# Side-chain changes in a minibinder against RaiA

The target was the ribosome-associated translation inhibitor RaiA from Myxococcia.

Target sequence: MATKPVVAISFKDIAVNESVRETLDLACARLAEEFPEITRFELTLSPDGSGFAAHAHVTGRNTDVPTHAQAPEIGEAAHALVDKLERQLRKVHDKHIFSPRRDAQKDPAKRRNGE

Starting binder sequence: ESEVERAFRAARELARRNRSRKRERETERLLREYRRARRRGDRRAQRRILIELLDVALYFMFVSKDSRDKAEAKELAKDVTRYVRALQ

All structures and binding outcomes described here were computed, not measured.

## 1. Binder position 62

After changing phenylalanine 62 to arginine, predicted binding was far weaker than for the parent, the best design so far and here the starting sequence. Phe62, on the binder's third helix, had nestled among the target's Thr23, Leu24, Gly75, Ala78, His79 and Val82. The variant could not be placed reliably, probably because this largely nonpolar pocket offered little to compensate a buried charge. The parent stayed.

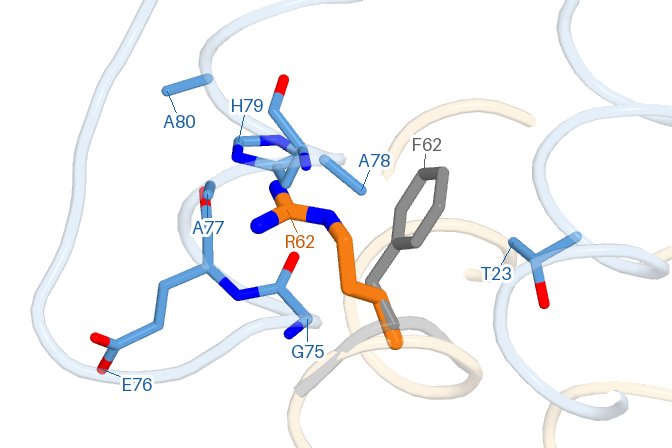
Phenylalanine 62 to arginine, laid onto the parent's pose near target Thr23, Gly75 and His79, with the old side chain gray, the new one orange and target residues blue. The close-ups each come from a single predicted structure, whose polar contacts are dashed; the text goes by what most predictions agree on, which may be fewer bonds.

## 2. Binder positions 23, 54 and 62

Following arginine 23 to histidine, leucine 54 to arginine and phenylalanine 62 to valine, the binder was predicted to bind far less tightly, and the changes were dropped. No dependable binding mode emerged. Valine probably underfilled the pocket, while the binder's Leu54, which had rested against target Arg30, now carried a like charge. Their effects could not be separated.

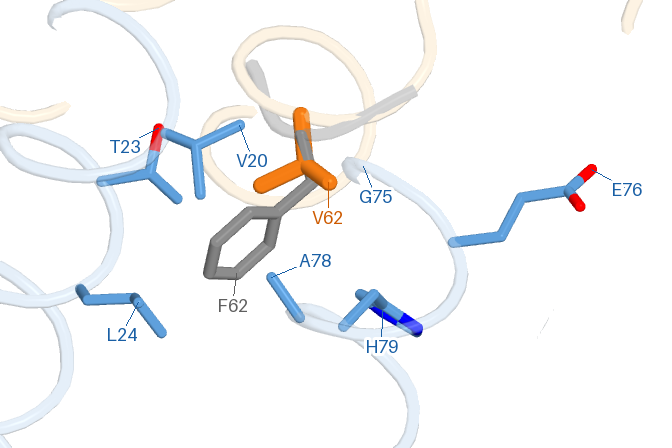
Phenylalanine 62 to valine, with target Thr23, Leu24, Ala78 and His79.

## 3. Binder positions 61, 62 and 65

With methionine 61 to aspartate, phenylalanine 62 to glutamate and lysine 65 to valine in place, the modelled binder fell far short of the parent, which was retained. Its placement was uncertain. Acids replaced both the pocket's ring and Met61, which had covered target Thr23 and Leu26, and valine could not reproduce Lys65's salt bridge to target Glu73. Burying adjacent carboxylates would plausibly have been costly.

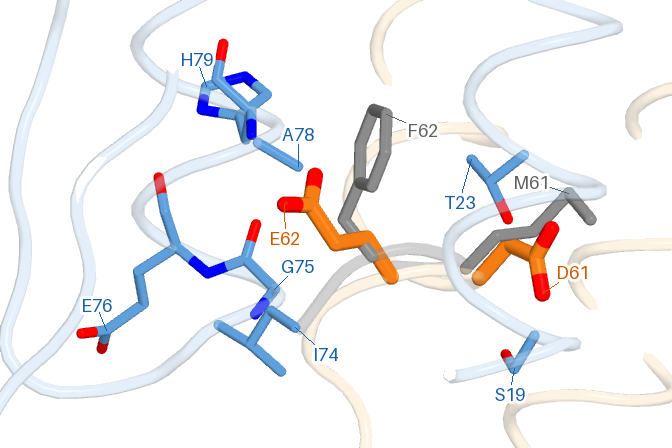
Phenylalanine 62 to glutamate and methionine 61 to aspartate, laid onto the parent's pose near target Ser19, Thr23 and His79.

## 4. Binder position 23

For the arginine 23 to histidine variant, predicted affinity stayed about level. The binder's Arg23, on its second helix, had only grazed target His79, and histidine made no lasting contact. This peripheral change was not adopted, and seemed an unlikely cause of the loss in step 2.

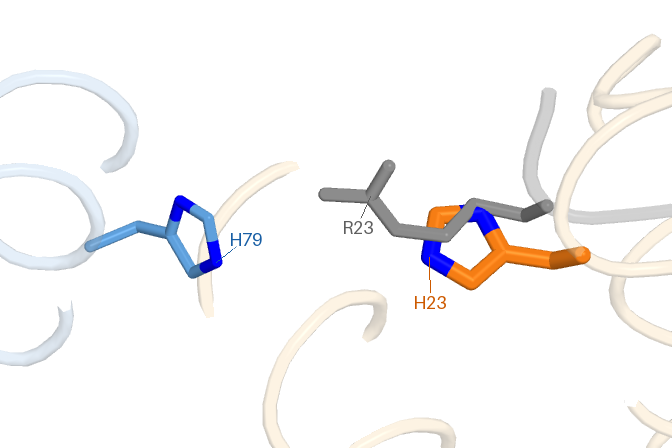
Arginine 23 to histidine on the binder, with target His79.

## 5. Binder position 62

Given phenylalanine 62 to leucine, computed binding dropped sharply. Leucine still reached the target's Thr23, Gly75, Ala78 and His79 and picked up Val20, but lost Leu24 and Val82. Hydrophobicity alone was apparently insufficient: the pocket seemed to need the reach and flat face of the ring. Phe62 stayed.

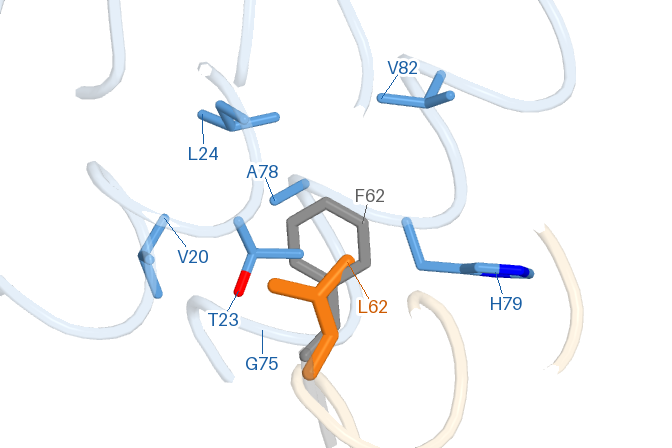
Phenylalanine 62 to leucine, with target Val20, Thr23, Leu24 and Val82.

## 6. Binder positions 55, 62 and 65

Changing aspartate 55 to glutamate, phenylalanine 62 to leucine and lysine 65 to proline was predicted to reduce affinity greatly, and the variant, which had no trustworthy pose, was discarded. Leucine had already been costly alone. Proline also removed the charge paired with target Glu73 and may have constrained the binder's loop, while glutamate lengthened the acid that had bridged to target Arg30.

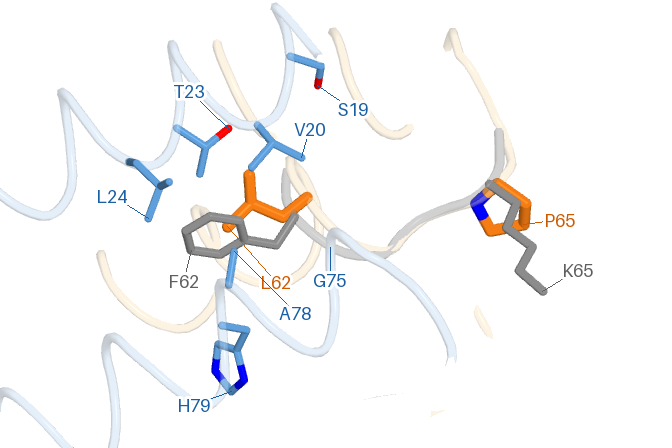
Phenylalanine 62 to leucine and lysine 65 to proline, laid onto the parent's pose near target Thr23, Gly75 and His79.

## 7. Binder positions 62, 63 and 74

After phenylalanine 62 to glutamate, valine 63 to arginine and lysine 74 to asparagine, predicted binding was much reduced, so the parent stood. No arrangement could be modelled with confidence. The pocket again faced a charge, arginine replaced the compact side chain lying against target Glu76, and neutral asparagine could not maintain the salt bridge to target Glu22.

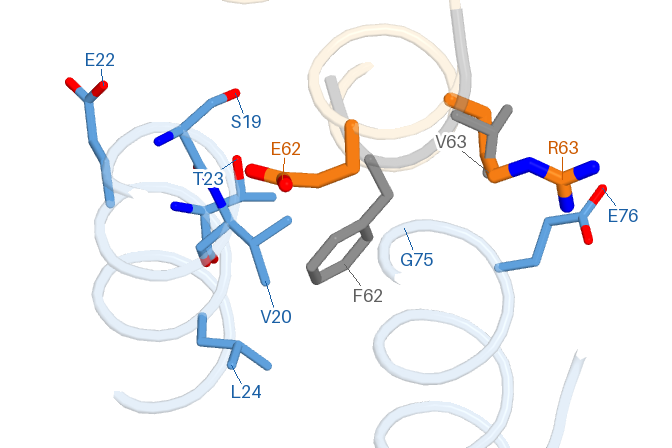
Phenylalanine 62 to glutamate and valine 63 to arginine, laid onto the parent's pose near target Thr23, Gly75 and Glu76.

## 8. Binder positions 55, 62 and 85

Following aspartate 55 to arginine, phenylalanine 62 to leucine and arginine 85 to isoleucine, the binder was expected to bind much less tightly and was set aside. Position 55 traded its salt bridge with target Arg30 for one with target Glu86, previously a like-charged neighbor. That did not offset the rest: Leu62 again missed the target's Leu24 and Val82, and Ile85 gave up the bridge to target Glu33.

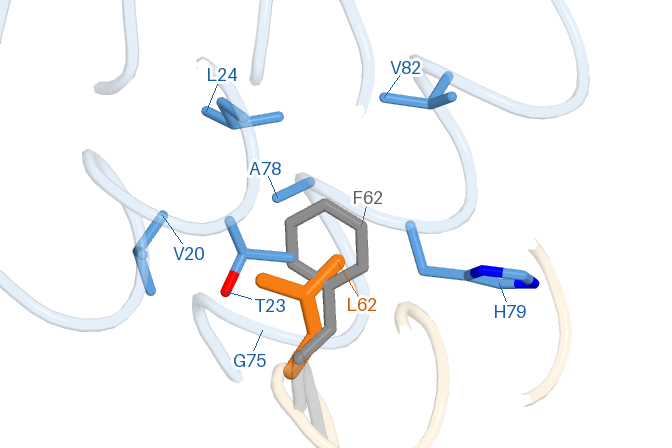
Phenylalanine 62 to leucine, with target Thr23, Leu24, His79 and Val82.

## 9. Binder positions 54, 62 and 85

With leucine 54 to aspartate, phenylalanine 62 to tyrosine and arginine 85 to valine, the binder appeared in the prediction to underperform badly, and the parent was kept. Its pose was unresolved. Tyrosine's hydroxyl may have been hard to bury, but the variant also removed the leucine against target Arg30 and the charge facing target Glu33, so the blame could not be assigned.

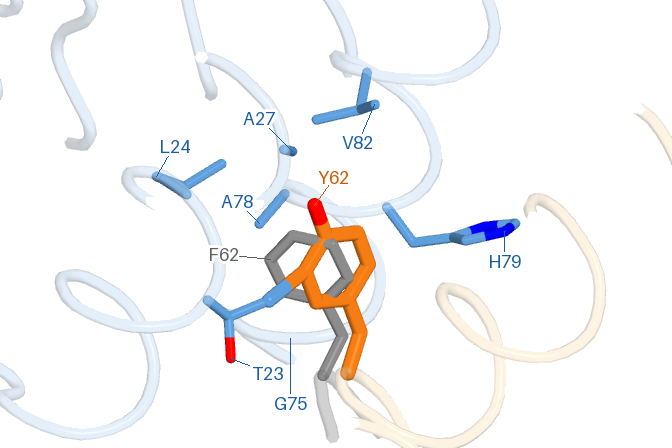
Phenylalanine 62 to tyrosine, with target Leu24, Ala27, Ala78 and Val82.

## 10. Binder positions 58, 61 and 85

For the variant carrying leucine 58 to isoleucine, methionine 61 to phenylalanine and arginine 85 to lysine, computed affinity fell steeply, and none was kept. Ile58 held the target's Leu26 and Ala27 and added Thr23. Phe61 left target Leu26 for Ser19 and Val20, and Lys85 lost target Glu33, although the binder's Arg47 took up that partner. Phe62 slipped off target Val82, suggesting that extra bulk next door had disturbed its seating.

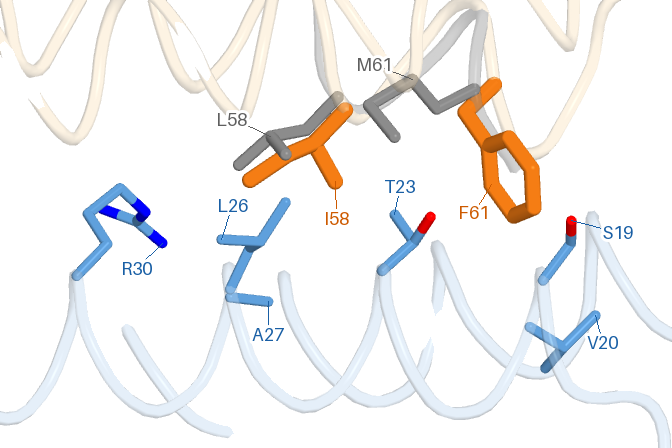
Leucine 58 to isoleucine and methionine 61 to phenylalanine, with target Ser19, Thr23, Leu26 and Ala27.

## 11. Binder position 62

Given phenylalanine 62 to serine, predicted binding dropped heavily. Serine hydrogen-bonded to the backbone of target Gly75 and touched Thr23, but left the rest of the pocket empty. The binder's Asp55 also exchanged its bridge to target Arg30 for a hydrogen bond to His79. Polar contacts apparently could not replace the buried ring, and the parent remained.

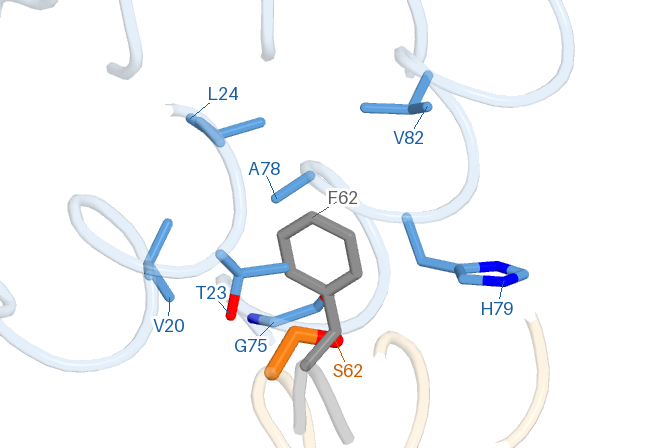
Phenylalanine 62 to serine, with target Thr23, Gly75, Ala78 and His79.

## 12. Binder positions 23, 63 and 65

Changing arginine 23 to alanine, valine 63 to alanine and lysine 65 to arginine was predicted to lower affinity substantially, and the changes were abandoned. None of the new residues held on to the target, so Val63's contact with target Glu76 and Lys65's bridge to Glu73 disappeared. The binder shifted, Tyr59 leaving target His79 and Phe62 leaving target Leu24. These edge contacts may have helped position the ring.

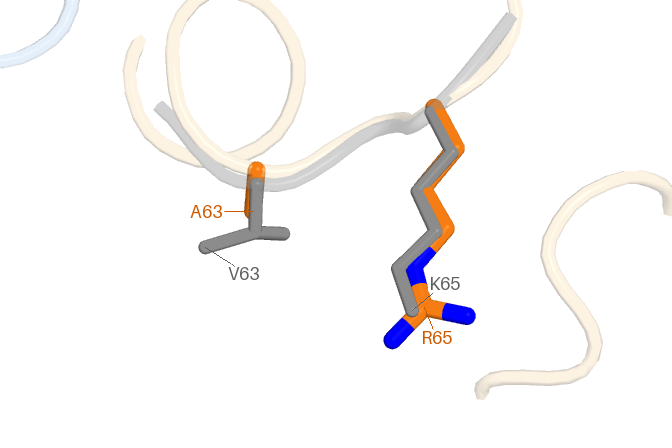
Valine 63 to alanine and lysine 65 to arginine, with the old binder laid onto the new pose and no target residue close enough to draw.

## 13. Binder position 47

After arginine 47 to isoleucine, predicted binding was reduced, so arginine stayed. It had only brushed target Glu33, and isoleucine made no persistent contact. So faint an interaction hardly explained the loss, though longer-range attraction to the acid may have mattered.

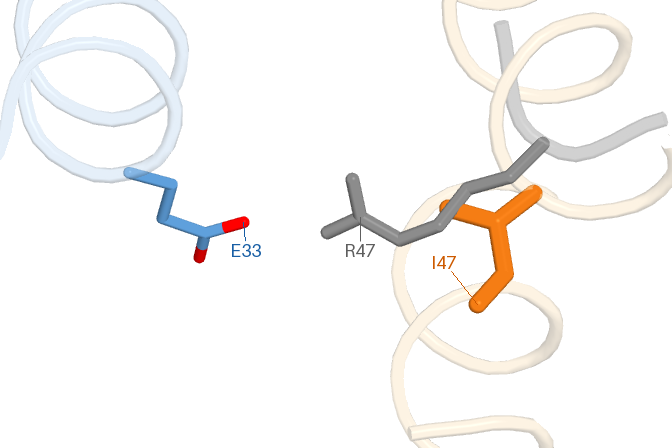
Arginine 47 to isoleucine, with target Glu33.

## 14. Binder positions 47, 58 and 85

Following arginine 47 to glutamine, leucine 58 to arginine and arginine 85 to alanine, the binder was predicted to bind far more weakly and was not pursued. Arg58 left the target's nonpolar Leu26 and Ala27 to pair with Glu86, and neither Gln47 nor Ala85 engaged target Glu33. The pose shifted and Asp55 lost target Arg30. The new salt bridge was seemingly poor compensation.

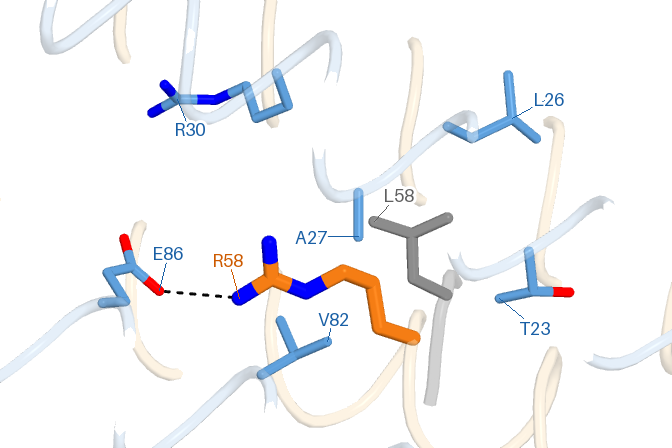
Leucine 58 to arginine, with target Leu26, Ala27 and Glu86.

## 15. Binder position 58

With leucine 58 to tyrosine in place, the modelled binder outbound the parent and replaced it. Tyrosine kept the target's Leu26 and Ala27 and extended to Thr23 and Arg30, and this broader coverage of the helix probably accounted for the gain. Meanwhile, the binder's Asp55 swapped its bridge to target Arg30 for a hydrogen bond to His79, and Met61 lost target Leu26.

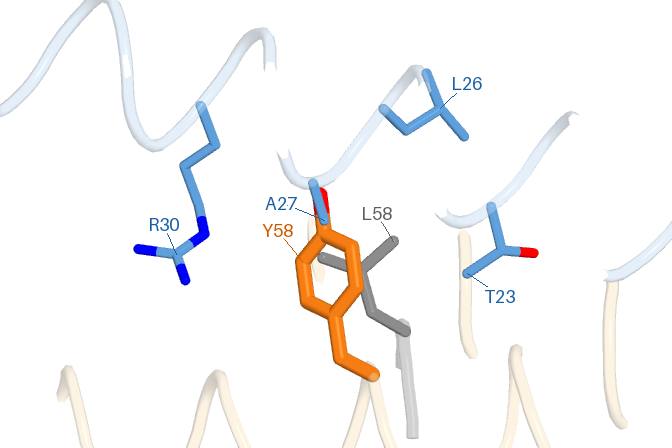
Leucine 58 to tyrosine, with target Thr23, Leu26, Ala27 and Arg30.

## 16. Binder position 74

For the lysine 74 to arginine variant, predicted affinity stayed roughly level with the new parent. Both side chains lay against target Leu26, presumably through their aliphatic stems, and the guanidinium found no additional partner. The change was not carried forward from this step.

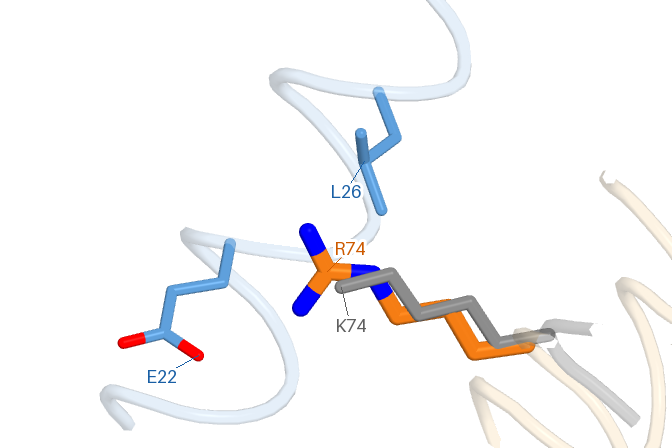
Lysine 74 to arginine, with target Glu22 and Leu26.

## 17. Binder positions 44, 61 and 74

Given arginine 44 to histidine, methionine 61 to glycine and lysine 74 to arginine, computed binding rose, and this variant became the parent. His44 gave up a marginal contact with target Phe98. Where methionine had leaned on target Thr23, Gly61 made backbone hydrogen bonds to the target's Ser19 and Thr23. Arg74 now lay along the target's Glu22, Thr23 and Leu26, bridging to Glu22 and hydrogen-bonding to Ser19. Since Arg74 alone had been neutral, removing the methionine may have opened room for it, although glycine was never tested separately.

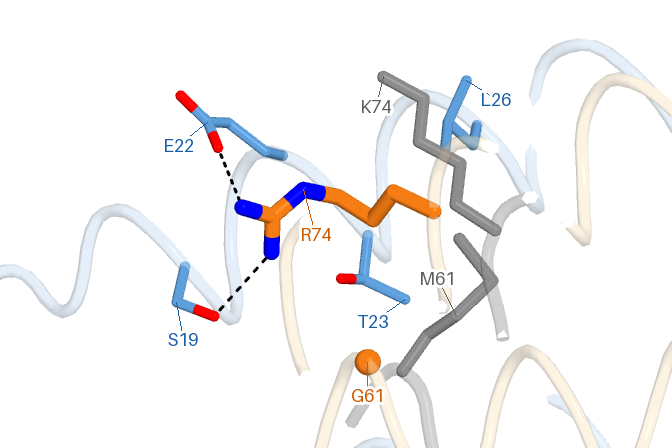
Lysine 74 to arginine and methionine 61 to glycine, with target Ser19, Glu22, Thr23 and Leu26.

## 18. Binder positions 51, 58 and 88

Changing isoleucine 51 to leucine, tyrosine 58 to isoleucine and glutamine 88 to arginine was predicted to enhance affinity over the parent, and all were kept. Leu51 settled against target Arg30, which isoleucine had only skimmed. Ile58 retained target Ala27 and exchanged Val82 for Arg30. Where glutamine had grazed target Glu34, Arg88 bridged to Glu33, as did the binder's Arg47, which left Glu34. The gain belonged to the combination, but it suggested that Ile58 had not by itself caused the loss in step 10.

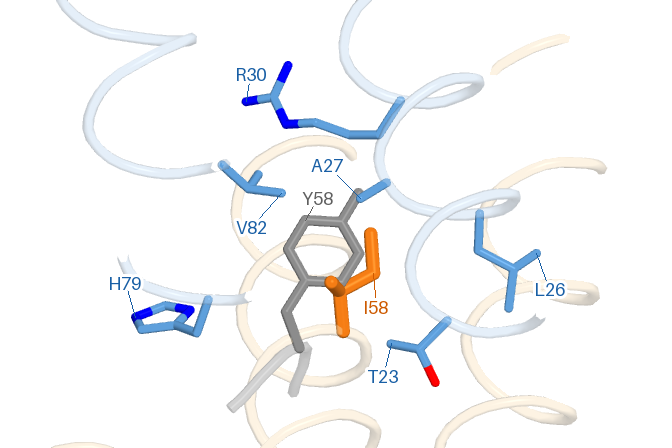
Tyrosine 58 to isoleucine, with target Ala27, Arg30 and Val82.

## What the target wants from a binder

The best design came from step 18 and carried His44, Leu51, Ile58, Gly61, Arg74 and Arg88. It was predicted to bind far better than the start, with a confidently modelled interface.

Final binder sequence: ESEVERAFRAARELARRNRSRKRERETERLLREYRRARRRGDRHAQRRILLELLDVAIYFGFVSKDSRDKAEARELAKDVTRYVRALR

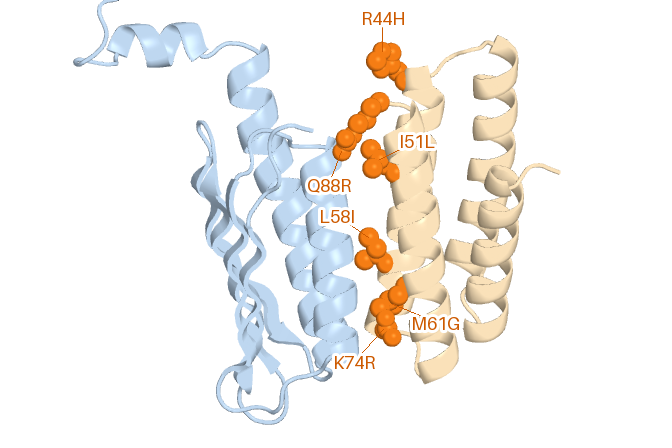
The whole final complex, with the target pale blue, the binder pale orange and side chains that differ from the start as orange spheres.

Above all, the predictions favored phenylalanine at binder position 62, filling the pocket between the target's Thr23, Leu24 and Ala27 on one helix and Gly75, Ala78, His79 and Val82 on the other. Tyr59 and Val63 flanked it, against target His79 and Glu76.

They also favored uncharged packing residues around target Ala27 and Arg30: leucine at binder positions 51 and 54, and tyrosine or, in the final context, isoleucine at 58. Asp55 supplied a countercharge to Arg30, despite lying near target Glu86. At the edges, arginines suited the target's acids, with binder positions 47, 85 and 88 converging on Glu33, and 74 reaching Glu22 when accompanied by glycine 61.

The predictions argued against smaller or charged residues at binder position 62. Less conclusively, because these came in combinations, they disfavored charges at 54 and 58, bulk or an acid at 61, and loss of the arginines facing target Glu33. New salt bridges never rescued a design that had given up its central packing.